Designing a nanobody against a Deinococcus sigma-70 region 2 protein

How does a binder cover a surface where hydrocarbon side chains lie beside charged and polar ones? Burying hydrocarbon is generally favorable, but taking water from a charge is costly unless a partner replaces it. This is the problem posed by a largely helical site on the target, an RNA polymerase sigma-70 region 2 domain-containing protein from Deinococcus.

Target sequence: MSIVSHVELGADAPLDVHAALLHDMVASKGSDMTACIQTFHRLLFALAARYPFPDPEEAVYLALSDIRHCCPGWTSSRLPAKVWVLAVAKRRFDQVARVNPSDERC

Starting nanobody: QVQLQESGGGLVQAGGSLRLSCVASGRDLSNDVMVWFRQAPGKERKFVAAILSGSPQYAESVKGRFTISRDNAKNTVHLQMNSLKPEDTAVYYCHSYDFGVTKSYWGKGTQVTVSS

In silico complex, binder last:
């Protein structure tokens, strides 16, 4: 019985939460890492599970860092917040899986 | 120069099916995020579906009815639309976002009209 209910419900509640954090991050040039973890962690761990990472927590943390750094690009992408977050994380996870942390363009 | 071209729209009765295609030229989009949006008359453009490798995402209103897929050999993305309803009537746009240069590309759209 969960109750992350302070925003529950509305028609698109899960998308609203992701978009709400990204809006805040773009406006303030970043939120603290705790807010990023609380909002995105399940989504990122689900994606990370598709990779053979020995340390998926480290990969997820790197992806969260990328999300915070790159979030000004979200509004120009026109992507829904969830799609954008997954795409950023996929780029990072692909790099970690290759063990080649080359330059990132953001 | 990147160009996206949609096709496959048309008039169909409710309950019917259509398959949309989006062909890209000027850039290999096989590893990009490809997205379908739609815009009904007088409304804002809305997300329909996206494909990120093997992880498709769908708007709730189309889950179970629409399927997005990619044909990398033809640099093409498809949207299979089944069980169509009148509220699916819209212009459907193909969209690609290049994270490397933070740039969006849009097609010109294809009209889908679902009659009751």
């Amino acid at each position: 019985m969960s109750i992350v209910s302070h925003v529950e419900l509305g028609a698109d509640a899960p998308l609203d939460v992701h978009a709400a954090l990204l809006h805040d991050m773009v406006a303030s040039k970043g939120s603290d890492m705790t807010a990023c973890i609380q909002t995105f962690h399940r989504l990122l761990f689900a994606l990370a599970a598709r990779y053979p990472f020995p340390d998926p927590e480290e990969a997820v943390y790197l992806a969260l860092s990328d999300i915070r750094h790159c979030c000004p690009g979200w509004t120009s992408s026109r992507l829904p917040a969830k799609v954008w977050v997954l795409a950023v994380a996929k780029r990072r996870f692909d790099q970690v899986a290759r063990v080649n942390p080359s330059d990132e363009r953001c | 120069q990147v160009q996206l071209q949609e096709s496959g729209g048309g008039l169909v009765q409710a309950g019917g099916s259509l398959r949309l295609s989006c062909v890209a030229s000027g850039r290999d989009l096989s590893n990009d995020v490809m997205v379908w949006f739609r815009q009904a008359p007088g409304k804002e453009r809305k997300f329909v579906a996206a494909i990120l490798s093997g992880s498709p995402q769908y708007a709730e209103s189309v889950k179970g009815r629409f399927t997005i897929s990619r044909d990398n050999a033809k640099n093409t993305v498809h949207l299979q639309m089944n069980s169509l309803k009148p509220e699916d009537t819209a212009v459907y746009y193909c969209h690609s976002y290049d994270f490397g240069v933070t740039k969006s590309y849009w097609g010109k759209g294809t009209q889908v009209t679902v009659s009751s």

Every structure and every effect on binding described here is computed rather than measured. Residues are numbered sequentially along each chain, without an antibody numbering scheme. Mutations are always in the binder, and each mutant is built from and compared with the reference, the best design so far.

1. Problem: Val101 in CDR3 has no steady target contact. What does V101T do? Solution: Predicted affinity is about the same, and the starting design remains the reference. The pose shifts, but threonine finds no partner either, so its hydroxyl probably matters little.

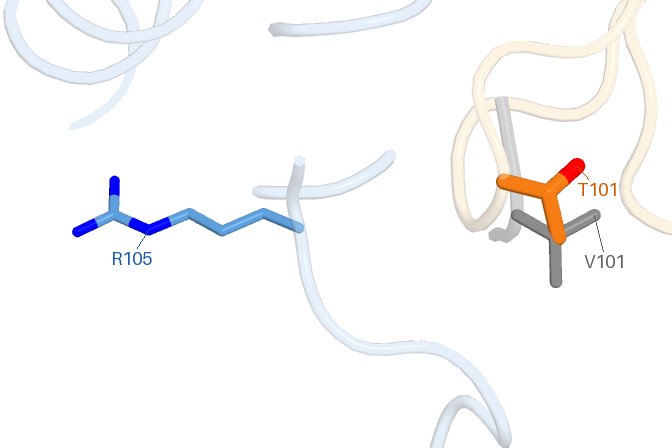
V101T is shown with target Arg105, with the old side chain gray, the new one orange and target residues blue. Throughout, dashed lines are the polar contacts of just the one model drawn; the description keeps to bonds found in a majority of the models.

2. Problem: Gln57 in CDR2 hydrogen-bonds to target Lys82 and rests against Val83 and Leu86. What follows from Q57F? Solution: Predicted affinity increases, and this mutant becomes the reference. Phenylalanine gives up the hydrogen bond but keeps both hydrophobic neighbors, which probably suit a ring better than an amide.

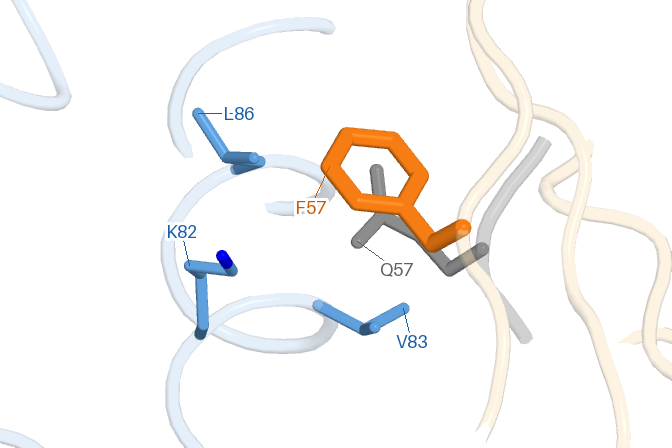
Q57F is shown with target Lys82, Val83 and Leu86.

3. Problem: Thr102 in CDR3 makes no lasting contact with the target. Does T102M matter? Solution: The mutation increases predicted affinity and is kept. Methionine only grazes target Gly73, which hardly explains the gain. The effect may be indirect, since binder Phe47 now reaches target Leu15, and binder Phe57 reaches both Leu9 and Leu15.

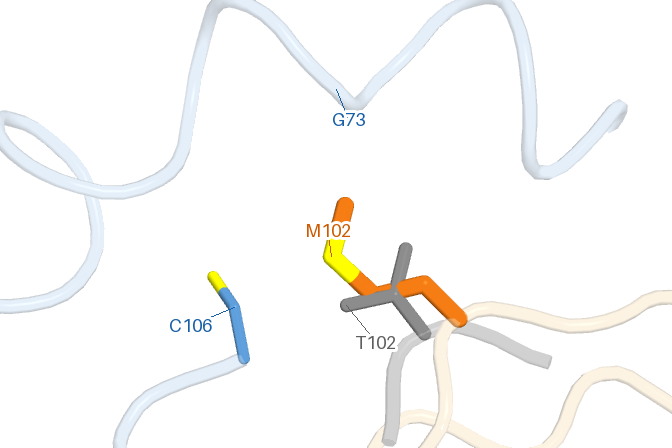
T102M is shown with target Gly73 and Cys106.

4. Problem: Binder Phe57 now lies against target Leu9, Gly10, Leu15, Lys82, Val83 and Leu86. How does F57D fare? Solution: Predicted affinity decreases sharply, so phenylalanine stays. Aspartate forms a salt bridge with Lys82 but otherwise touches only Val83. One charge pair apparently cannot replace broad nonpolar contact.

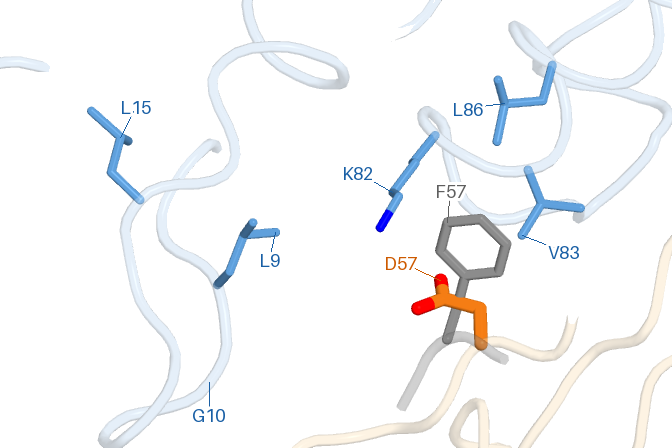
F57D is shown with target Leu9, Gly10, Leu15, Lys82, Val83 and Leu86.

5. Problem: Pro56 in CDR2 brushes target Gly10, while in CDR3 Tyr97 rests on target Ser77 and Gly100 grazes target Arg91. What do P56E, Y97H and G100D do together? Solution: Predicted affinity decreases, and the reference stands. The aspartate pairs with Arg91, the histidine touches target Ser77 and Leu79, and the glutamate has no steady partner. The pose shifts and contacts with target Pro14 and Leu15 disappear, which may outweigh the salt bridge, though no single mutation can be blamed.

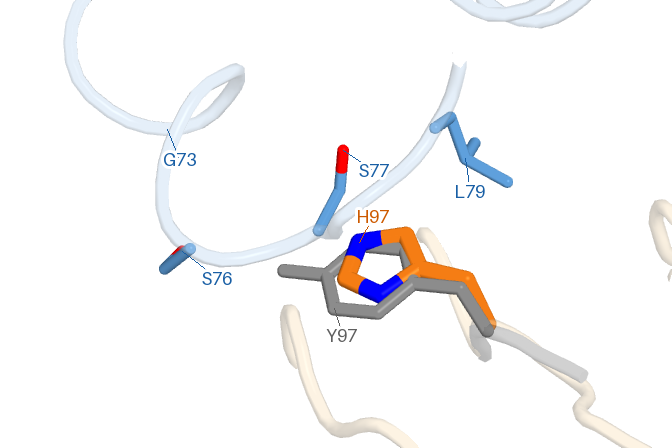
Y97H is shown with target Gly73, Ser76, Ser77 and Leu79.

6. Problem: In CDR2, Leu52 touches target Leu86 and Ala87, and Ser55 touches target Leu9 and hydrogen-bonds to Arg50. In CDR3, Phe99 spans target Leu79, Trp84, Ala87, Val88 and Arg91. What comes of L52W, S55F and F99L? Solution: There is a large decrease in predicted affinity, and none is kept. In a shifted pose, the tryptophan meets target Ala87 and Lys90, the new phenylalanine lies on target Leu47 and Arg50 without the hydrogen bond, and the new leucine retains only Ala87 and a backbone hydrogen bond to Arg91. Lost packing at several places is a plausible cause.

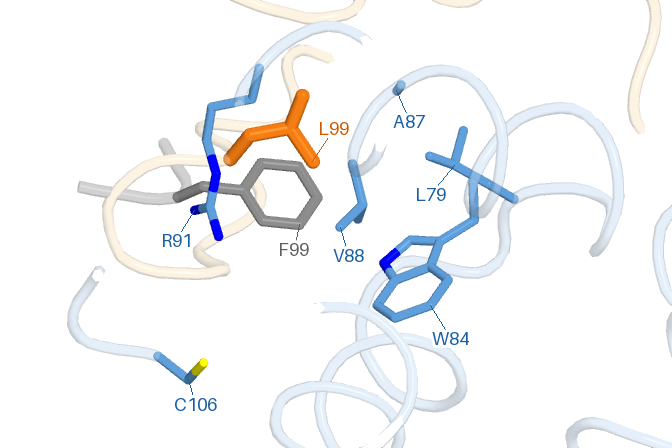
F99L is shown with target Leu79, Trp84, Ala87, Val88, Arg91 and Cys106.

7. Problem: Binder Tyr97 leans on target Ser77. What happens with Y97N? Solution: Predicted affinity barely changes, and tyrosine is retained. Asparagine only skims target Ser77 and Leu79, but the pose adjusts and binder Val35 and Phe37 reach Leu79. Gains and losses seem to cancel.

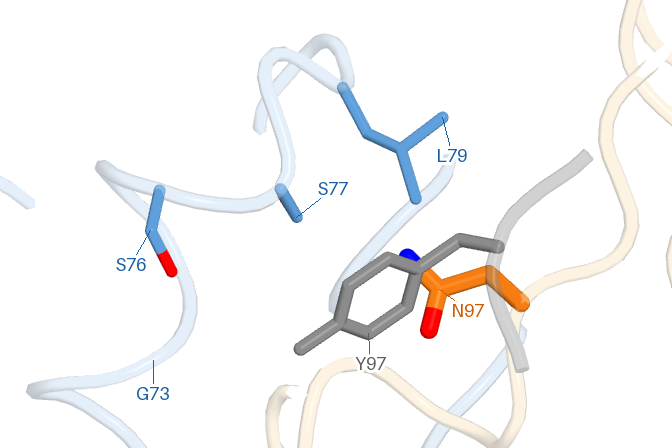
Y97N is shown with target Gly73, Ser76, Ser77 and Leu79.

8. Problem: Binder Leu52 sits against target Leu86 and Ala87. What is the effect of L52V, one carbon smaller? Solution: Predicted affinity decreases greatly, so leucine stays. Valine touches target Leu86 and Lys90 but misses Ala87, and in the shifted pose binder Phe57 loses target Leu9 and Leu15. Being hydrophobic appears insufficient here without leucine's reach and shape.

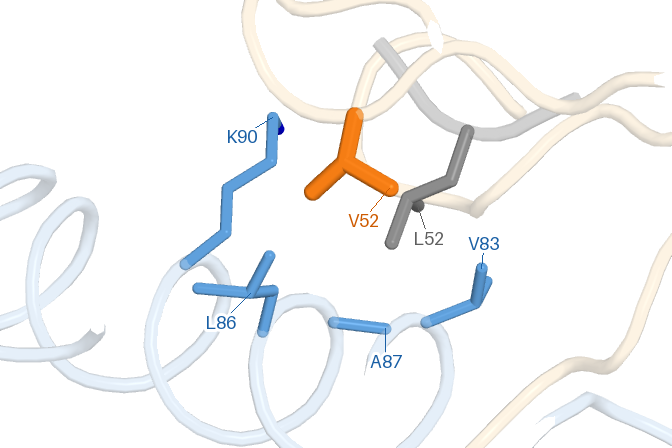
L52V is shown with target Val83, Leu86, Ala87 and Lys90.

9. Problem: Asn31 in CDR1 lightly contacts target Lys90, and binder Ser55 touches target Leu9 and hydrogen-bonds to Arg50. How do N31R and S55D fare? Solution: The pair increases predicted affinity, giving a new reference. Aspartate keeps Leu9 and forms a salt bridge with Arg50, and binder Ser53 gains a hydrogen bond to Lys90. The new arginine sits near the like charge of target Arg98, so the salt bridge is the likelier benefit, although neither mutation is tested alone.

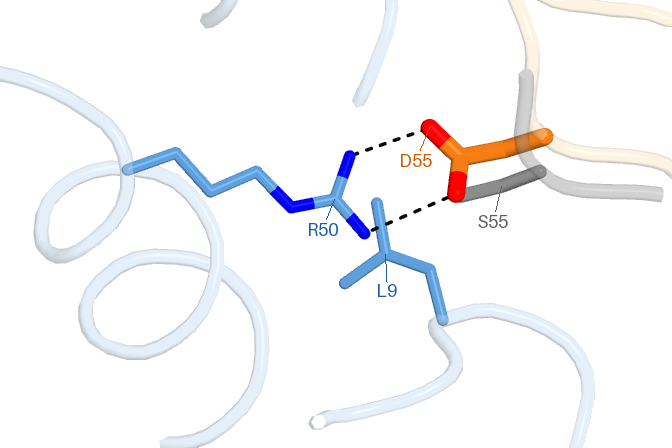
S55D is shown with target Leu9 and Arg50.

10. Problem: Ser104 in CDR3 hydrogen-bonds to the backbone of target Ser76. What does S104P do? Solution: Predicted affinity holds roughly steady, and the reference is unchanged. Proline loses that bond and scarcely meets Ser76, but binder Tyr97 gains one to the backbone of target Gly73, perhaps compensating.

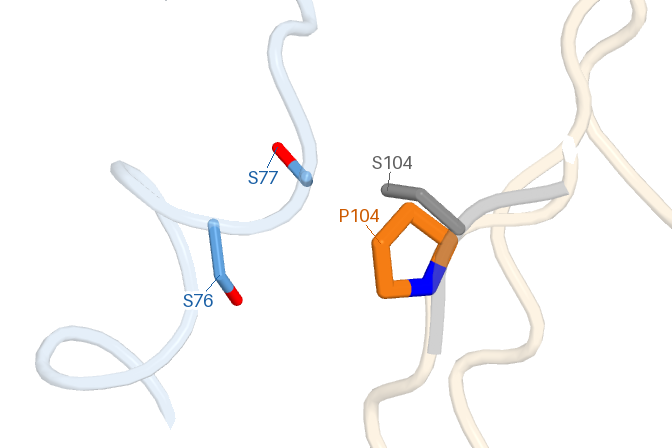
S104P is shown with target Ser76 and Ser77.

11. Problem: Binder Tyr97 still rests on target Ser77. What if Y97R puts a charge there? Solution: No clear change in predicted affinity results, and the mutation is set aside. Arginine keeps the Ser77 contact in a shifted pose, suggesting that this contact does not require a ring.

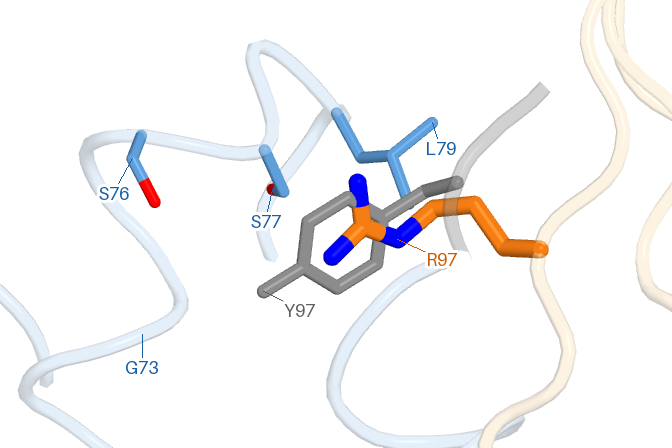
Y97R is shown with target Gly73, Ser76, Ser77 and Leu79.

12. Problem: Val33 in CDR1 contacts target Leu79 and Val83, binder Asp55 touches target Leu9 and pairs with Arg50, and binder Ser104 bonds to target Ser76. What follows from V33F, D55Y and S104N? Solution: Predicted affinity decreases steeply, and all are discarded. The mutant cannot be placed reliably on the target, so there are no contacts to interpret. Crowding by the phenylalanine and loss of the salt bridge are only possibilities.

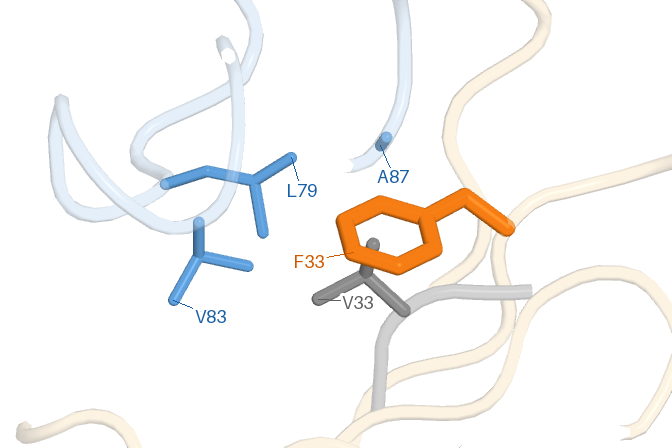
V33F is shown with target Leu79, Val83 and Ala87.

13. Problem: Ser53 in CDR2 hydrogen-bonds to target Lys90, binder Tyr97 touches target Ser77, and binder Phe99 covers the patch around target Trp84 and Val88. What do S53G, Y97F and F99Y achieve? Solution: Predicted affinity is much as before, so the reference holds. The glycine barely reaches Lys90. As the pose shifts, binder Tyr99 lies along target Ala87, Lys90 and Arg91, while binder Phe97 takes over target Leu79 and Trp84. One ring seems to stand in for the other.

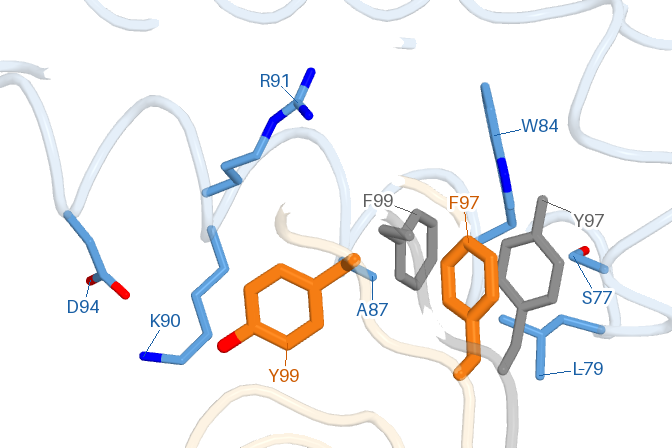
F99Y and Y97F are shown with target Ser77, Leu79, Trp84, Ala87, Lys90, Arg91 and Asp94.

14. Problem: Binder Ser53 and Phe99 again start on target Lys90 and the Trp84 patch, and binder Gly100 brushes target Arg91. What about S53G, F99K and G100Y? Solution: Predicted affinity increases, and all three enter the reference. The pose shifts, with the glycine grazing Lys90 and the new lysine lying along target Ala87, Lys90 and Arg91. Binder Tyr100 rests on Arg91 and makes backbone hydrogen bonds with it and with target Arg105. Binder Tyr97 now touches and hydrogen-bonds to Trp84. The gain probably reflects this rearranged CDR3 interface and cannot be assigned to one mutation.

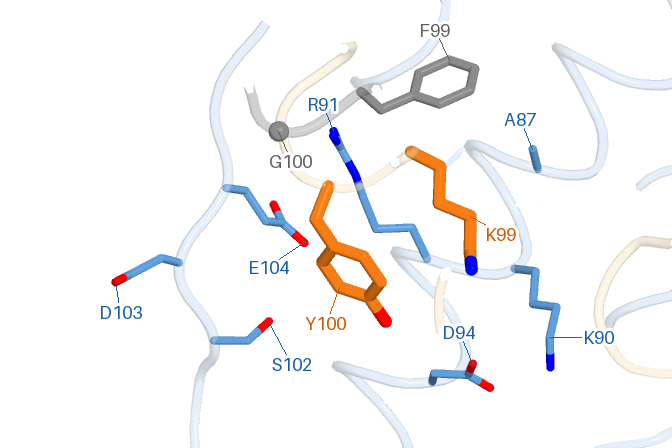
F99K and G100Y are shown with target Ala87, Lys90, Arg91, Asp94, Ser102, Asp103 and Glu104.

15. Problem: Binder Leu52 now contacts target Leu86, Ala87 and Lys90. How does L52N, similar in size but polar, fare? Solution: A large decrease in predicted affinity leaves the reference in place. No dependable pose emerges, but an amide would plausibly pay for shedding water against this mostly nonpolar patch.

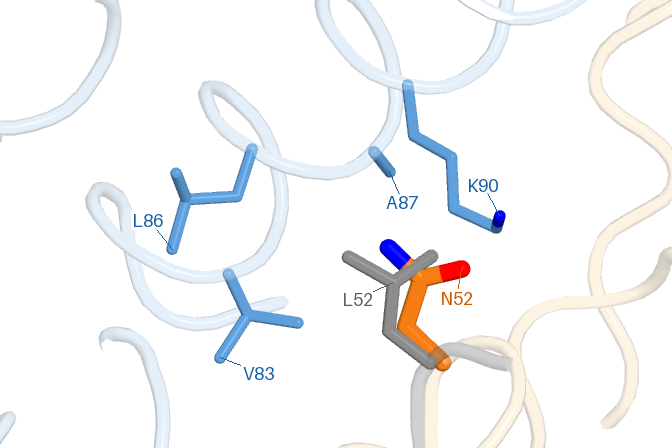
L52N, overlaid on the reference pose, is shown with target Val83, Leu86, Ala87 and Lys90.

16. Problem: Ala50 in CDR2 grazes target Val83, binder Phe57 covers target Val7, Val83 and Leu86, and binder Tyr97 engages target Ser77, Leu79 and Trp84. What do A50P, F57G and Y97N do? Solution: Together they decrease predicted affinity greatly and are dropped. The modelled complex is too uncertain to show why. Removing two rings could cost packing, and proline could distort the backbone.

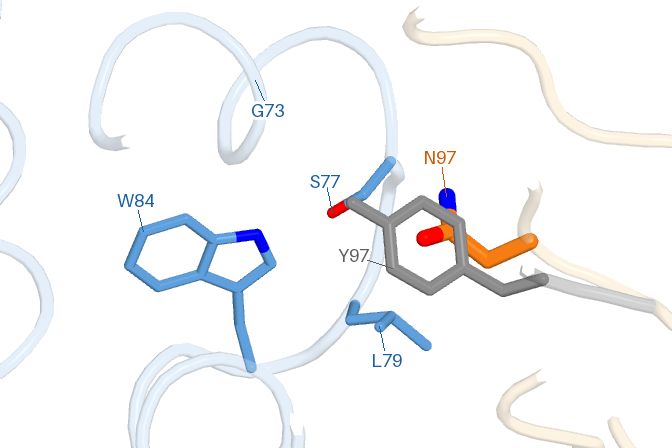
Y97N is shown with target Gly73, Ser77, Leu79 and Trp84.

17. Problem: Binder Tyr97 lies against target Ser77, Leu79 and Trp84, hydrogen-bonding to the tryptophan. What does Y97N alone do to this reference? Solution: Predicted affinity decreases sharply, and tyrosine stays. Asparagine only brushes Ser77 and Leu79, the pose shifts, and binder Tyr100 loses its hydrogen bonds to target Arg91 and Arg105. The same mutation is neutral in mutant 7, so the tyrosine probably becomes important once it engages Trp84 and supports the rearranged loop.

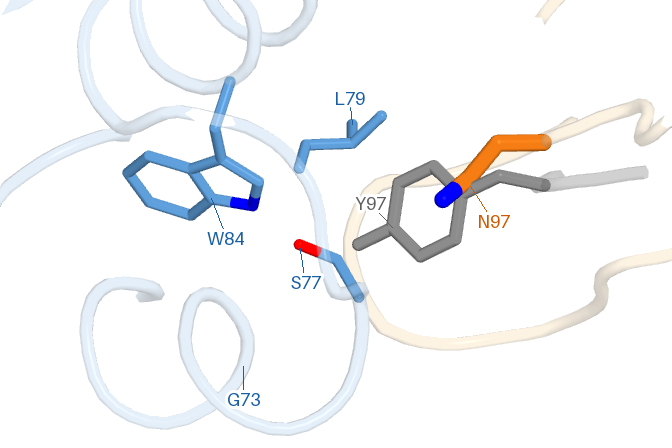
Y97N is shown with target Gly73, Ser77, Leu79 and Trp84.

The best design overall is mutant 14, which carries N31R, S53G, S55D, Q57F, F99K, G100Y and T102M. Its predicted affinity is far above that of the start, and its interface is modelled with confidence.

Final sequence: QVQLQESGGGLVQAGGSLRLSCVASGRDLSRDVMVWFRQAPGKERKFVAAILGGDPFYAESVKGRFTISRDNAKNTVHLQMNSLKPEDTAVYYCHSYDKYVMKSYWGKGTQVTVSS

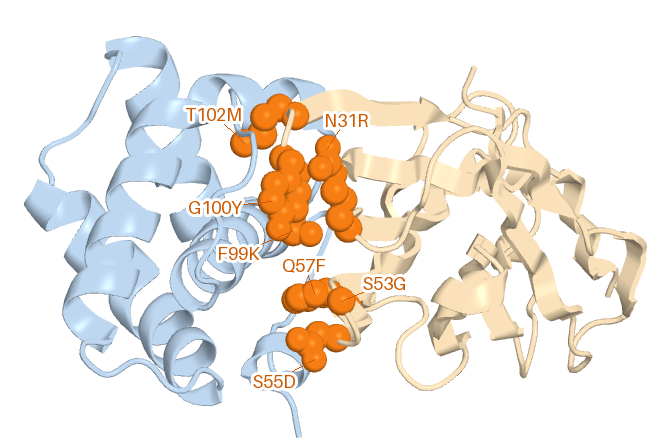
The whole final complex is shown with the target pale blue, the binder pale orange and side chains that differ from the start as orange spheres.

What, then, does this target want? In CDR2, the predictions favor leucine at position 52 against target Leu86 and Ala87, and phenylalanine at 57 against target Val83 and Leu86. They also favor aspartate at 55 facing target Arg50, though that evidence comes from combined mutations.

In CDR3, they favor tyrosine at 97 on target Trp84, together with lysine at 99 and tyrosine at 100 along target Arg91. Methionine is favored at 102, where it ends up against target Cys70, Trp84 and Cys106.

The predictions argue against a shorter or polar side chain at binder position 52, against trading the ring at 57 for a salt bridge, and against shrinking 97 once it engages target Trp84. A position that tolerates change in one pose needs checking again when its neighbors change.